Scientist: The surface this nanobody covers is a helix, the strands beside it and a stretch of loop on a DUF2794 domain-containing protein from Alphaproteobacteria.

The target is: MTEQPSSNFFNVKIRSQNRLAAVFPVQFSRRELNDILSIYGTGVINGEWRDYAIDHLGDRAIFSIFRRSSEVPLYRVEKHPALEKRQGLYSVITATGLILKRGHELKNVLKVFDKRKFRVVE

The starting nanobody is: DVQLVESGGGVVQPGGSLRLSCVASGYTFDFLYMGWYRQAPGKEREKVAHILGKSIIGYADSAKGRFTISRDESKNTVYLQMNSLRPEDTAAYYCRAIGYEFLPSYWGQGTLVTVSS

The two are predicted to dock like this:
């Protein structure tokens, strides 16, 4: 009757605010979440991805994709407004911190998952 | 304000079935997440099943193959069809919803399910 680490196979929310930042945390819009969930759902159907987390932070919003919630995330999809005027508002980042793709349009950044899926199909 | 009201609990014999309903009311009827949780006496609350976004469904291992979560958007209702019930399914069952903007979390007050011979 101890903890159930695998019984909580989806994490939906960790919300935080940085009092030195903007009044509201950075969040994904409904459209942005729908685009991310479209890709996430494909990974769930294929059995490759089992858990997720959504974080709304003072400086960015993060959608984390896990094989299992007890492990480090496989990927993070980030929305980072401070980068909008530089290399882009959105990025996909691996567990080691490697930026797989970044850009100004979320749907284009998410296409990095489409190319990976083609290589993995058996 | 958003309110979630569960119904459909009761007493059933092992092997029986129950269908739980959770009706959402308030200003917002569109949720990012809707799910079912349960808490047996002396145990921690645990997730049973959920729907993320429109159609991404997940189940706890204890529920797979026996329980089915579904949603009727026209009635602002989420269901949990529970088949092949066992005594260990005895618990208070709670509905949870999470909204899109700032991810607010809402809970129902629960409905009791008792499985006993």
């Amino acid at each position: 009757m101890t903890e159930q680490p695998s019984s909580n196979f989806f994490n939906v929310k960790i919300r935080s605010q940085n009092r030195l930042a903007a009044v509201f945390p950075v969040q994904f819009s409904r459209r942005e979440l729908n685009d991310i969930l479209s890709i996430y759902g494909t990974g769930v159907i294929n059995g490759e991805w089992r858990d997720y987390a959504i974080d709304h932070l003072g400086d960015r919003a993060i959608f984390s994709i896990f094989r299992r919630s007890s492990e480090v995330p496989l990927y993070r999809v980030e929305k980072h407004p401070a980068l909008e005027k530089r290399q882009g508002l959105y990025s996909v980042i691996t567990a080691t911190g490697l930026i797989l793709k970044r850009g100004h349009e979320l749907k284009n950044v998410l296409k990095v998952f489409d190319k990976r899926k083609f290589r993995v199909v058996e | 304000d958003v309110q979630l009201v569960e119904s459909g609990g009761g007493v059933v014999q092992p092997g029986g079935s129950l269908r739980l309903s959770c009706v959402a009311s308030g200003y917002t009827f569109d949720f990012l997440y809707m799910g079912w949780y349960r808490q047996a006496p002396g145990k921690e609350r645990e997730k049973v099943a959920h729907i993320l976004g429109k159609s991404i469904i997940g189940y706890a291992d204890s529920a797979k193959g026996r329980f089915t979560i579904s949603r009727d958007e026209s009635k602002n209702t989420v269901y949990l069809q529970m088949n092949s019930l066992r005594p260990e399914d005895t618990a208070a069952y709670y509905c949870r919803a999470i909204g899109y903007e700032f991810l607010p979390s809402y809970w129902g007050q629960g409905t009791l399910v008792t499985v006993s011979s």

Colleague: Structures and outcomes here are computed, with binding changes reflecting how a prediction rates each interface. Numbering runs sequentially along each chain rather than by an antibody scheme. Each mutant is built on and compared with the best design so far, and its edits are kept only if it wins.

Scientist: Take Y33E+F102G. In CDR1, Y33 grazes the target's V12 and Y52. In CDR3, F102 rests on target P25 and Q27 and makes a backbone hydrogen bond to Q27.

Colleague: That is a much poorer predicted binder, with no reliable pose. Removing two aromatic rings together may cost too much packing.

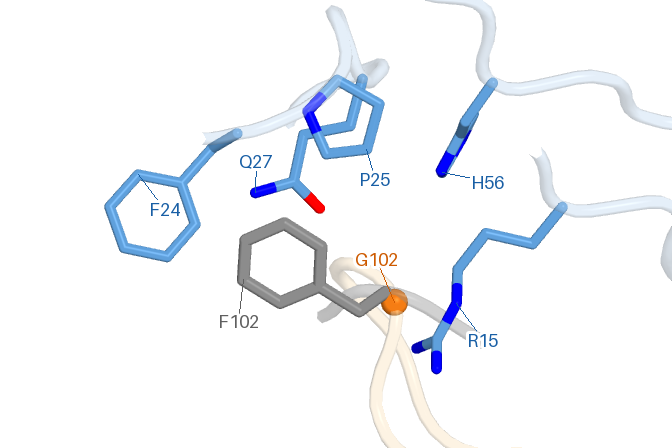
F102G near target P25 and Q27, laid onto the earlier pose, with the old side chain gray, the new one orange and target residues blue. In every panel, a dashed line is a polar contact in that particular model; a bond that most other predictions lack is treated as absent in the text.

Scientist: What about L52N+E101V? CDR2's L52 sits against target L37, Y40 and Y52, while CDR3's E101 just brushes target Q27.

Colleague: Again a far poorer predicted binder, and its placement is uncertain. A polar asparagine probably suits that hydrophobic patch badly, though the valine could contribute.

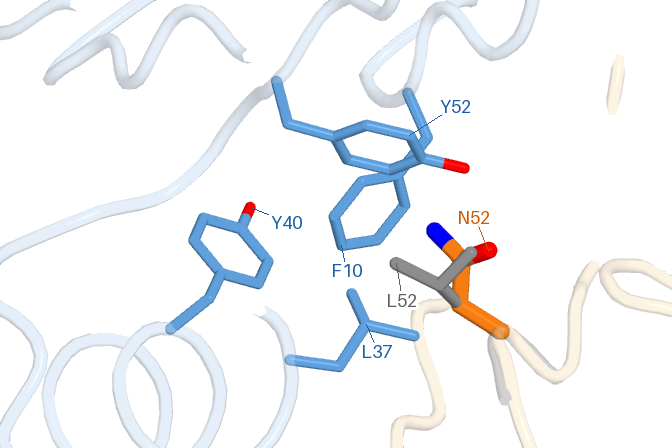
L52N laid onto the earlier pose, near target L37, Y40 and Y52.

Scientist: And I57L+Y100W? I57 in CDR2 has no consistent contact, and Y100 in CDR3 lies on the target helix at R30 and L33.

Colleague: This is a better predicted binder, so both edits carry forward. W100 also reaches target N34, and L57 grazes target V44. The pose shifts: binder H50 moves from target F9 to Y52, and binder D61 forms a salt bridge with target R50, while binder K47 and I98 lose contacts. The larger ring plausibly covers the helix better, but neither edit is isolated.

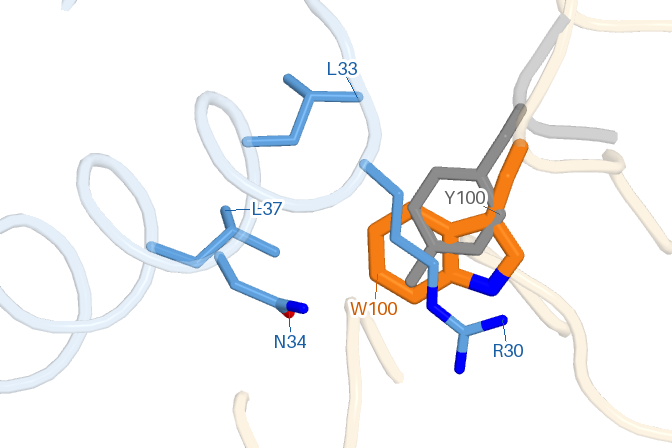
Y100W with target R30, L33, N34 and L37.

Scientist: Suppose Y33E+F102G goes onto this background. Y33 now only skims target Y52, and F102 still packs against and bonds to target Q27.

Colleague: The pair gives a much poorer predicted binder here too, without a dependable pose. W100 and L57 evidently don't compensate.

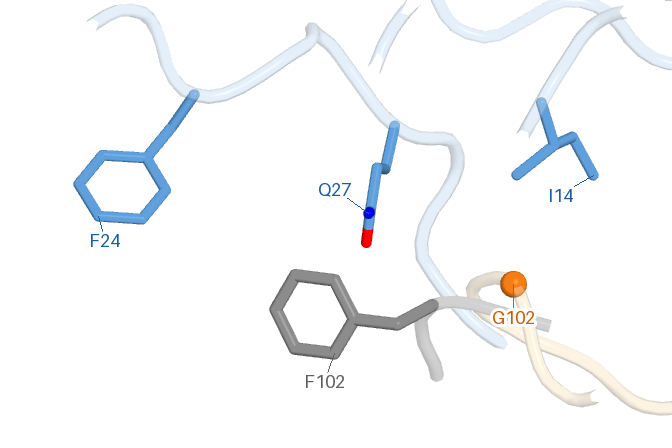
F102G with target I14, F24 and Q27.

Scientist: How does Y33E+G99T fare? Y33 has that light touch on target Y52, and G99 in CDR3 has no steady partner.

Colleague: It is a better predicted binder and becomes the best design so far. In a shifted pose, E33 hydrogen-bonds to target Y52, its carboxylate being a good acceptor for a tyrosine hydroxyl. T99 makes no steady contact but might restrain the loop, so credit is uncertain. The gain comes despite binder K64 nearing the like-charged target R50.

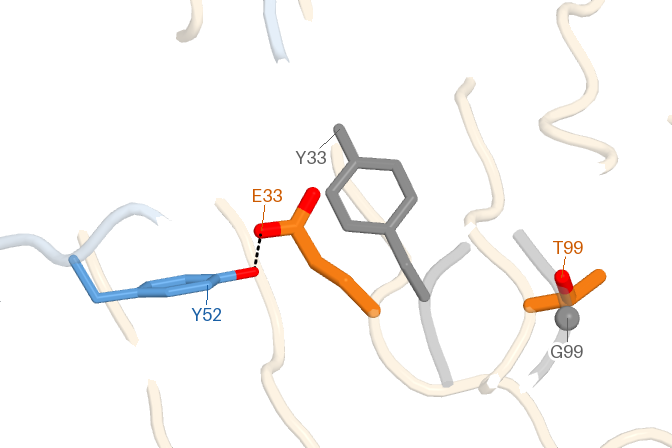
Y33E+G99T with target Y52.

Scientist: Then W100F+F102G? W100 covers target R30, L33 and N34, and F102 now leans on target H56.

Colleague: A far poorer predicted binder results. The pose moves, F100 keeps R30 and L33 but misses N34, and G102 has no steady contact. Shrinking both side chains may leave CDR3 too little grip.

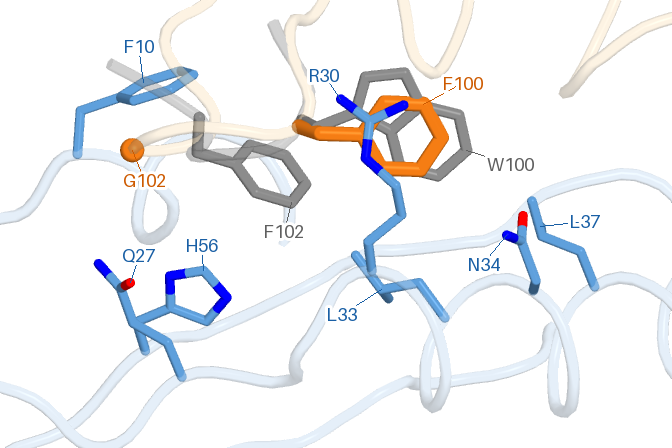
W100F+F102G with target R30, L33, N34 and H56.

Scientist: Consider D30H+I56V. CDR1's D30 forms a salt bridge with target R30, and CDR2's I56 nestles against target L37, Y40, G41 and V44.

Colleague: That makes a much poorer predicted binder, with no trustworthy pose. Histidine lacks the negative charge and valine is a carbon smaller, so either could be responsible.

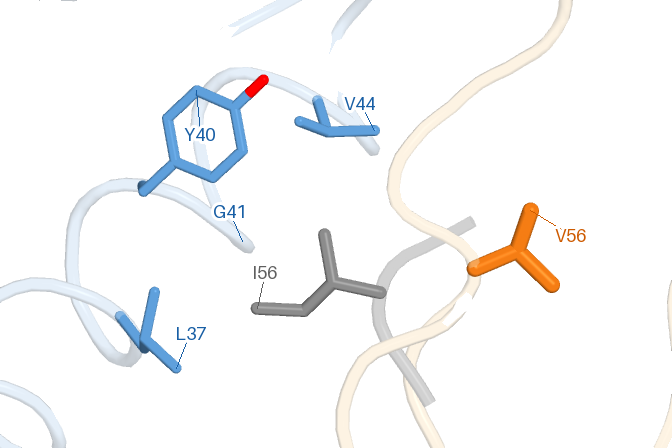
I56V laid onto the earlier pose, near target L37, Y40, G41 and V44.

Scientist: What of I56Y+F102V, with I56 on that same stretch of helix and F102 on target H56?

Colleague: It is a poorer predicted binder. The pose shifts, and V102 reaches target I54 and H56, but Y56 retains only target G41. The shallow spot above that glycine probably fits a compact branched side chain better than a long ring.

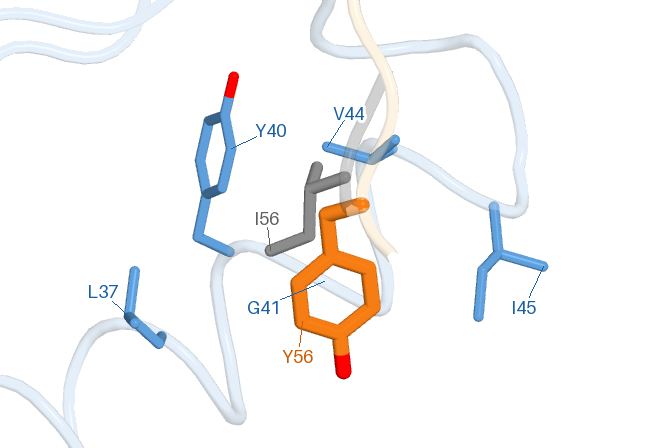
I56Y with target L37, Y40, G41 and V44.

Scientist: And L52F+F102Y? L52 touches target L37, Y40 and Y52, and F102 touches target H56.

Colleague: This one is also a poorer predicted binder. F52 keeps those partners and adds target F63, while Y102 moves to target Q27 and binder L103 loses target F10. The extra bulk may displace the binder, but the contacts don't settle why it loses.

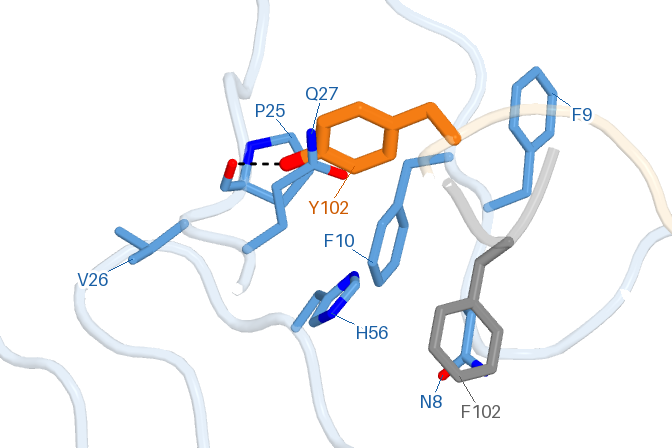
F102Y near target Q27 and H56, with the old binder laid onto the new pose.

Scientist: Take F102G+P104I. F102 rests on target H56, and P104, further along CDR3, has no steady contact.

Colleague: That is a better predicted binder, and both edits stay. The pose shifts and G102 makes a backbone hydrogen bond to target Q27, while I104 finds no steady partner. Adding glycine and removing proline may free the loop to settle there. Since F102G also appears in losing mutants, its value seems to depend on context.

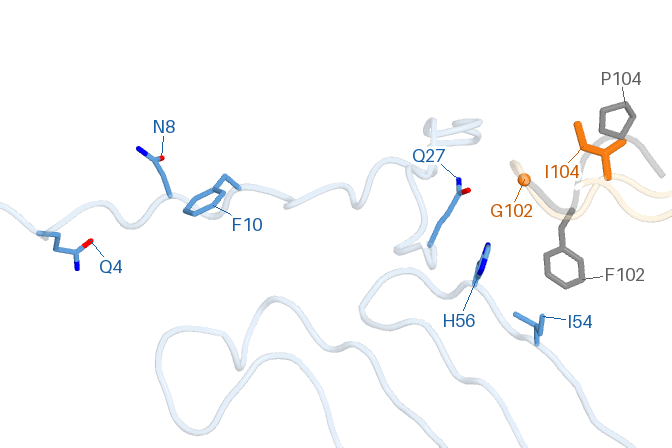
F102G+P104I with target Q27, I54 and H56.

Scientist: What about L32A+G53R? CDR1's L32 packs against target L33, and CDR2's G53 barely reaches target L37.

Colleague: The mutant is a far poorer predicted binder and has no credible pose. Alanine gives up hydrophobic surface, and arginine may crowd the helix.

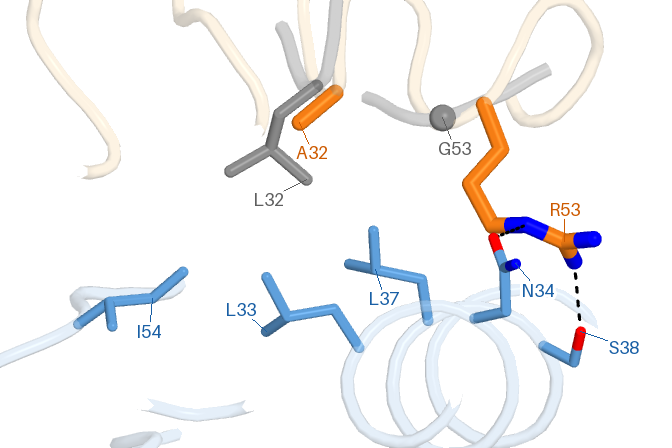
L32A+G53R with target L33, N34 and L37.

Scientist: How about W100Y+G102F, restoring both original residues? W100 now spans target R30, L33, N34 and L37, and G102 bonds to target Q27.

Colleague: Going back gives a poorer predicted binder. In the shifted pose, Y100 keeps R30 and L33 and hydrogen-bonds to N34, but misses L37. F102 packs on Q27 without the backbone bond. Either loss could matter.

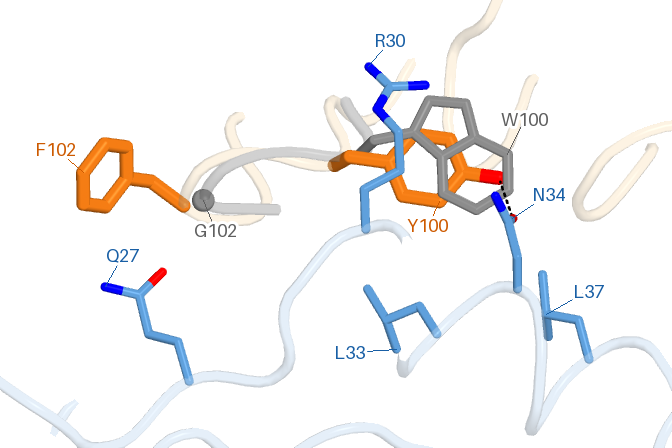
W100Y+G102F with target Q27, R30, L33, N34 and L37.

Scientist: And L32I+H50L? L32 meets target L33, and CDR2's H50 lies against target Y52.

Colleague: It is a much poorer predicted binder. I32 switches to target L37, and L50 has no steady contact. As the pose moves, binder I56 loses target Y40 and V44, and W100 loses target L37. Histidine's flat ring may help position the binder against the tyrosine.

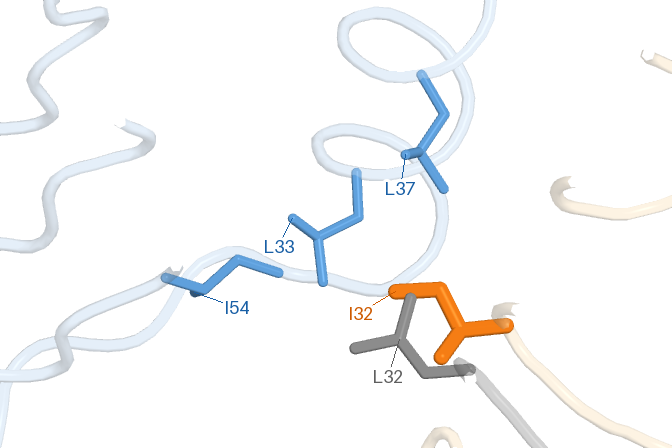
L32I with target L33, L37 and I54.

Scientist: What does D30E+G102P do? D30 pairs with target R30, and G102's backbone bonds to target Q27.

Colleague: It yields a poorer predicted binder, although E30 keeps the salt bridge and binder E101 gains contacts with target S29 and R30 in a shifted pose. P102 only brushes Q27. Proline is rigid and has no backbone NH, which may explain the missing bond.

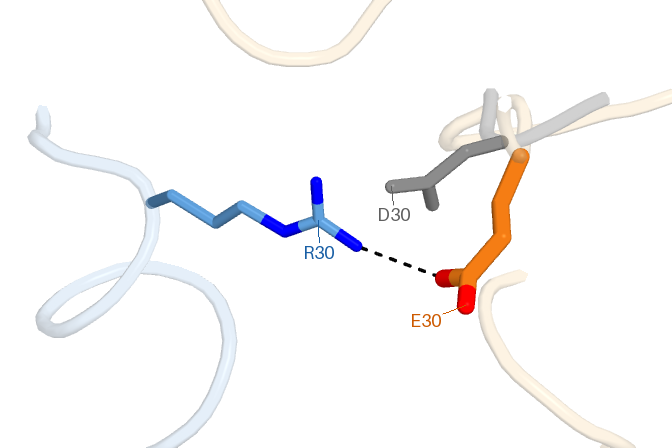
D30E with target R30.

Scientist: Consider L52I+L103I. L52 sits on target L37, Y40 and Y52, and CDR3's L103 on target I54 and H56.

Colleague: For such modest swaps, it is a far poorer predicted binder. Both isoleucines keep those partners, but binder H50 loses target Y52 and G102 loses its bond to target Q27. Branching nearer the backbone may disturb these neighbors.

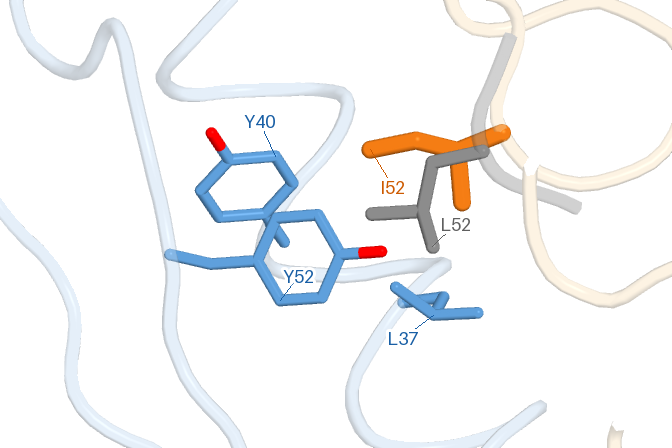
L52I with target L37, Y40 and Y52.

Scientist: And H50G+G53D, where H50 rests on target Y52 and G53 skims target L37?

Colleague: That is a much poorer predicted binder, in a different pose. Neither new residue makes a steady contact. Losing the ring and placing a charge beside a leucine are both plausible causes.

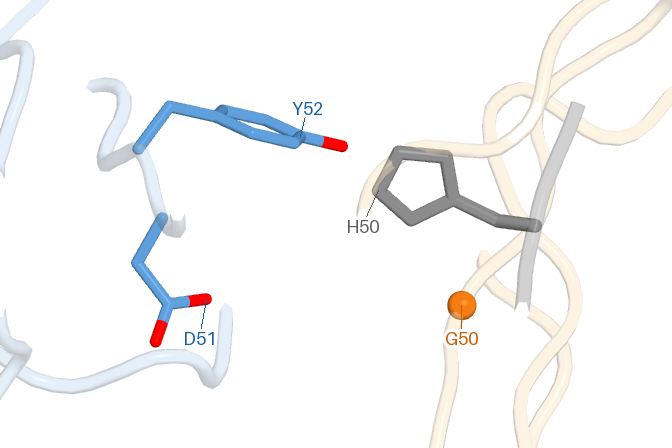
H50G with target D51 and Y52.

Scientist: What about H50N+L52N? Both old residues touch target Y52, and L52 also meets target L37 and Y40.

Colleague: The result is a far poorer predicted binder. N50 only grazes Y52, and N52 grazes target N34 and L37. The pose slides, pulling binder I56 off target L37, Y40 and G41. Small polar amides seem unable to hold this hydrophobic patch.

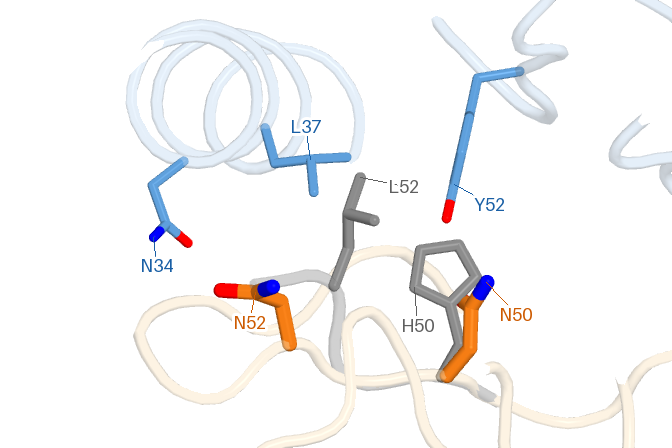
H50N+L52N near target N34, L37 and Y52, with the old binder laid onto the new pose.

Scientist: How does G53A+L103D fare? G53 lightly touches target L37, and L103 packs on target I54 and H56.

Colleague: It too is a much poorer predicted binder. A53 keeps the light touch, but D103 merely brushes H56, and G102's bond to target Q27 disappears. A carboxylate is probably a poor substitute for leucine on this strand.

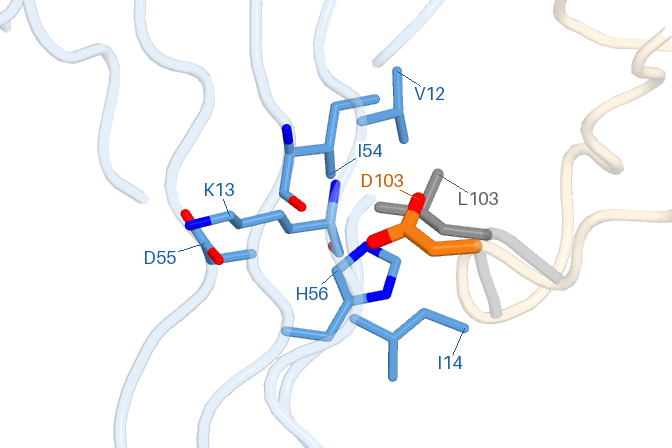
L103D near target I54 and H56, with the old binder laid onto the new pose.

Scientist: And D30P+L32P? D30 holds the salt bridge to target R30, and L32 lies on target L33.

Colleague: A far poorer predicted binder, with no reliable pose. The prolines remove the charge and the leucine's reach, and may distort CDR1.

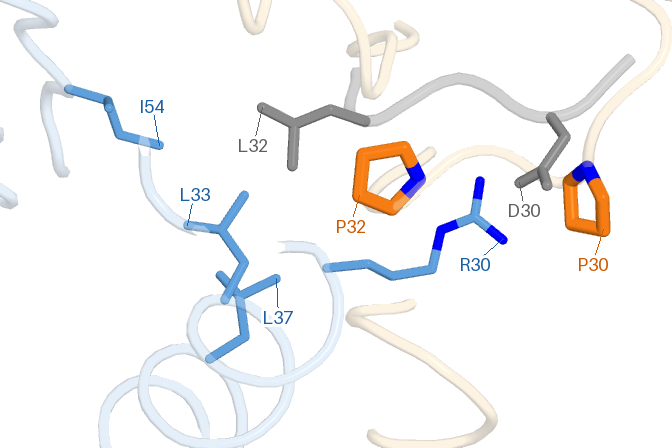
D30P+L32P with target R30, L33 and L37.

Scientist: Which design comes out best overall?

Colleague: The one carrying Y33E+I57L+G99T+Y100W+F102G+P104I. It is a far better predicted binder than the start, with a confidently modelled interface.

Its sequence is: DVQLVESGGGVVQPGGSLRLSCVASGYTFDFLEMGWYRQAPGKEREKVAHILGKSILGYADSAKGRFTISRDESKNTVYLQMNSLRPEDTAAYYCRAITWEGLISYWGQGTLVTVSS

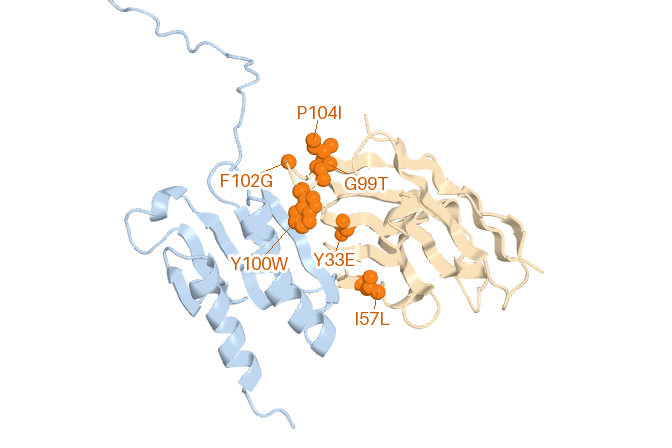
The final complex, with the target pale blue, the binder pale orange and side chains that differ from the start as orange spheres.

Scientist: So what does this target want from a binder?

Colleague: The predictions favor close hydrophobic packing along the target helix: binder L32 on target L33, a broad W100 across target R30 to L37, L52 on target L37 and Y40, and a compact I56 over target G41 and V44. On the strands, they favor binder L103 against target I54 and H56, and both H50's ring and E33's carboxylate at target Y52. The acidic binder residues D30 and D61 pair with target R30 and R50, respectively, and a flexible G102, alongside I104, bonds to target Q27.

Edits always come in pairs here, so individual blame is an inference. Still, the predictions argue against polar side chains at binder 52 and 103, smaller rings at 100, replacing H50 or G53, and proline in the contact loops. Even trading leucine for isoleucine appears risky where the fit is close.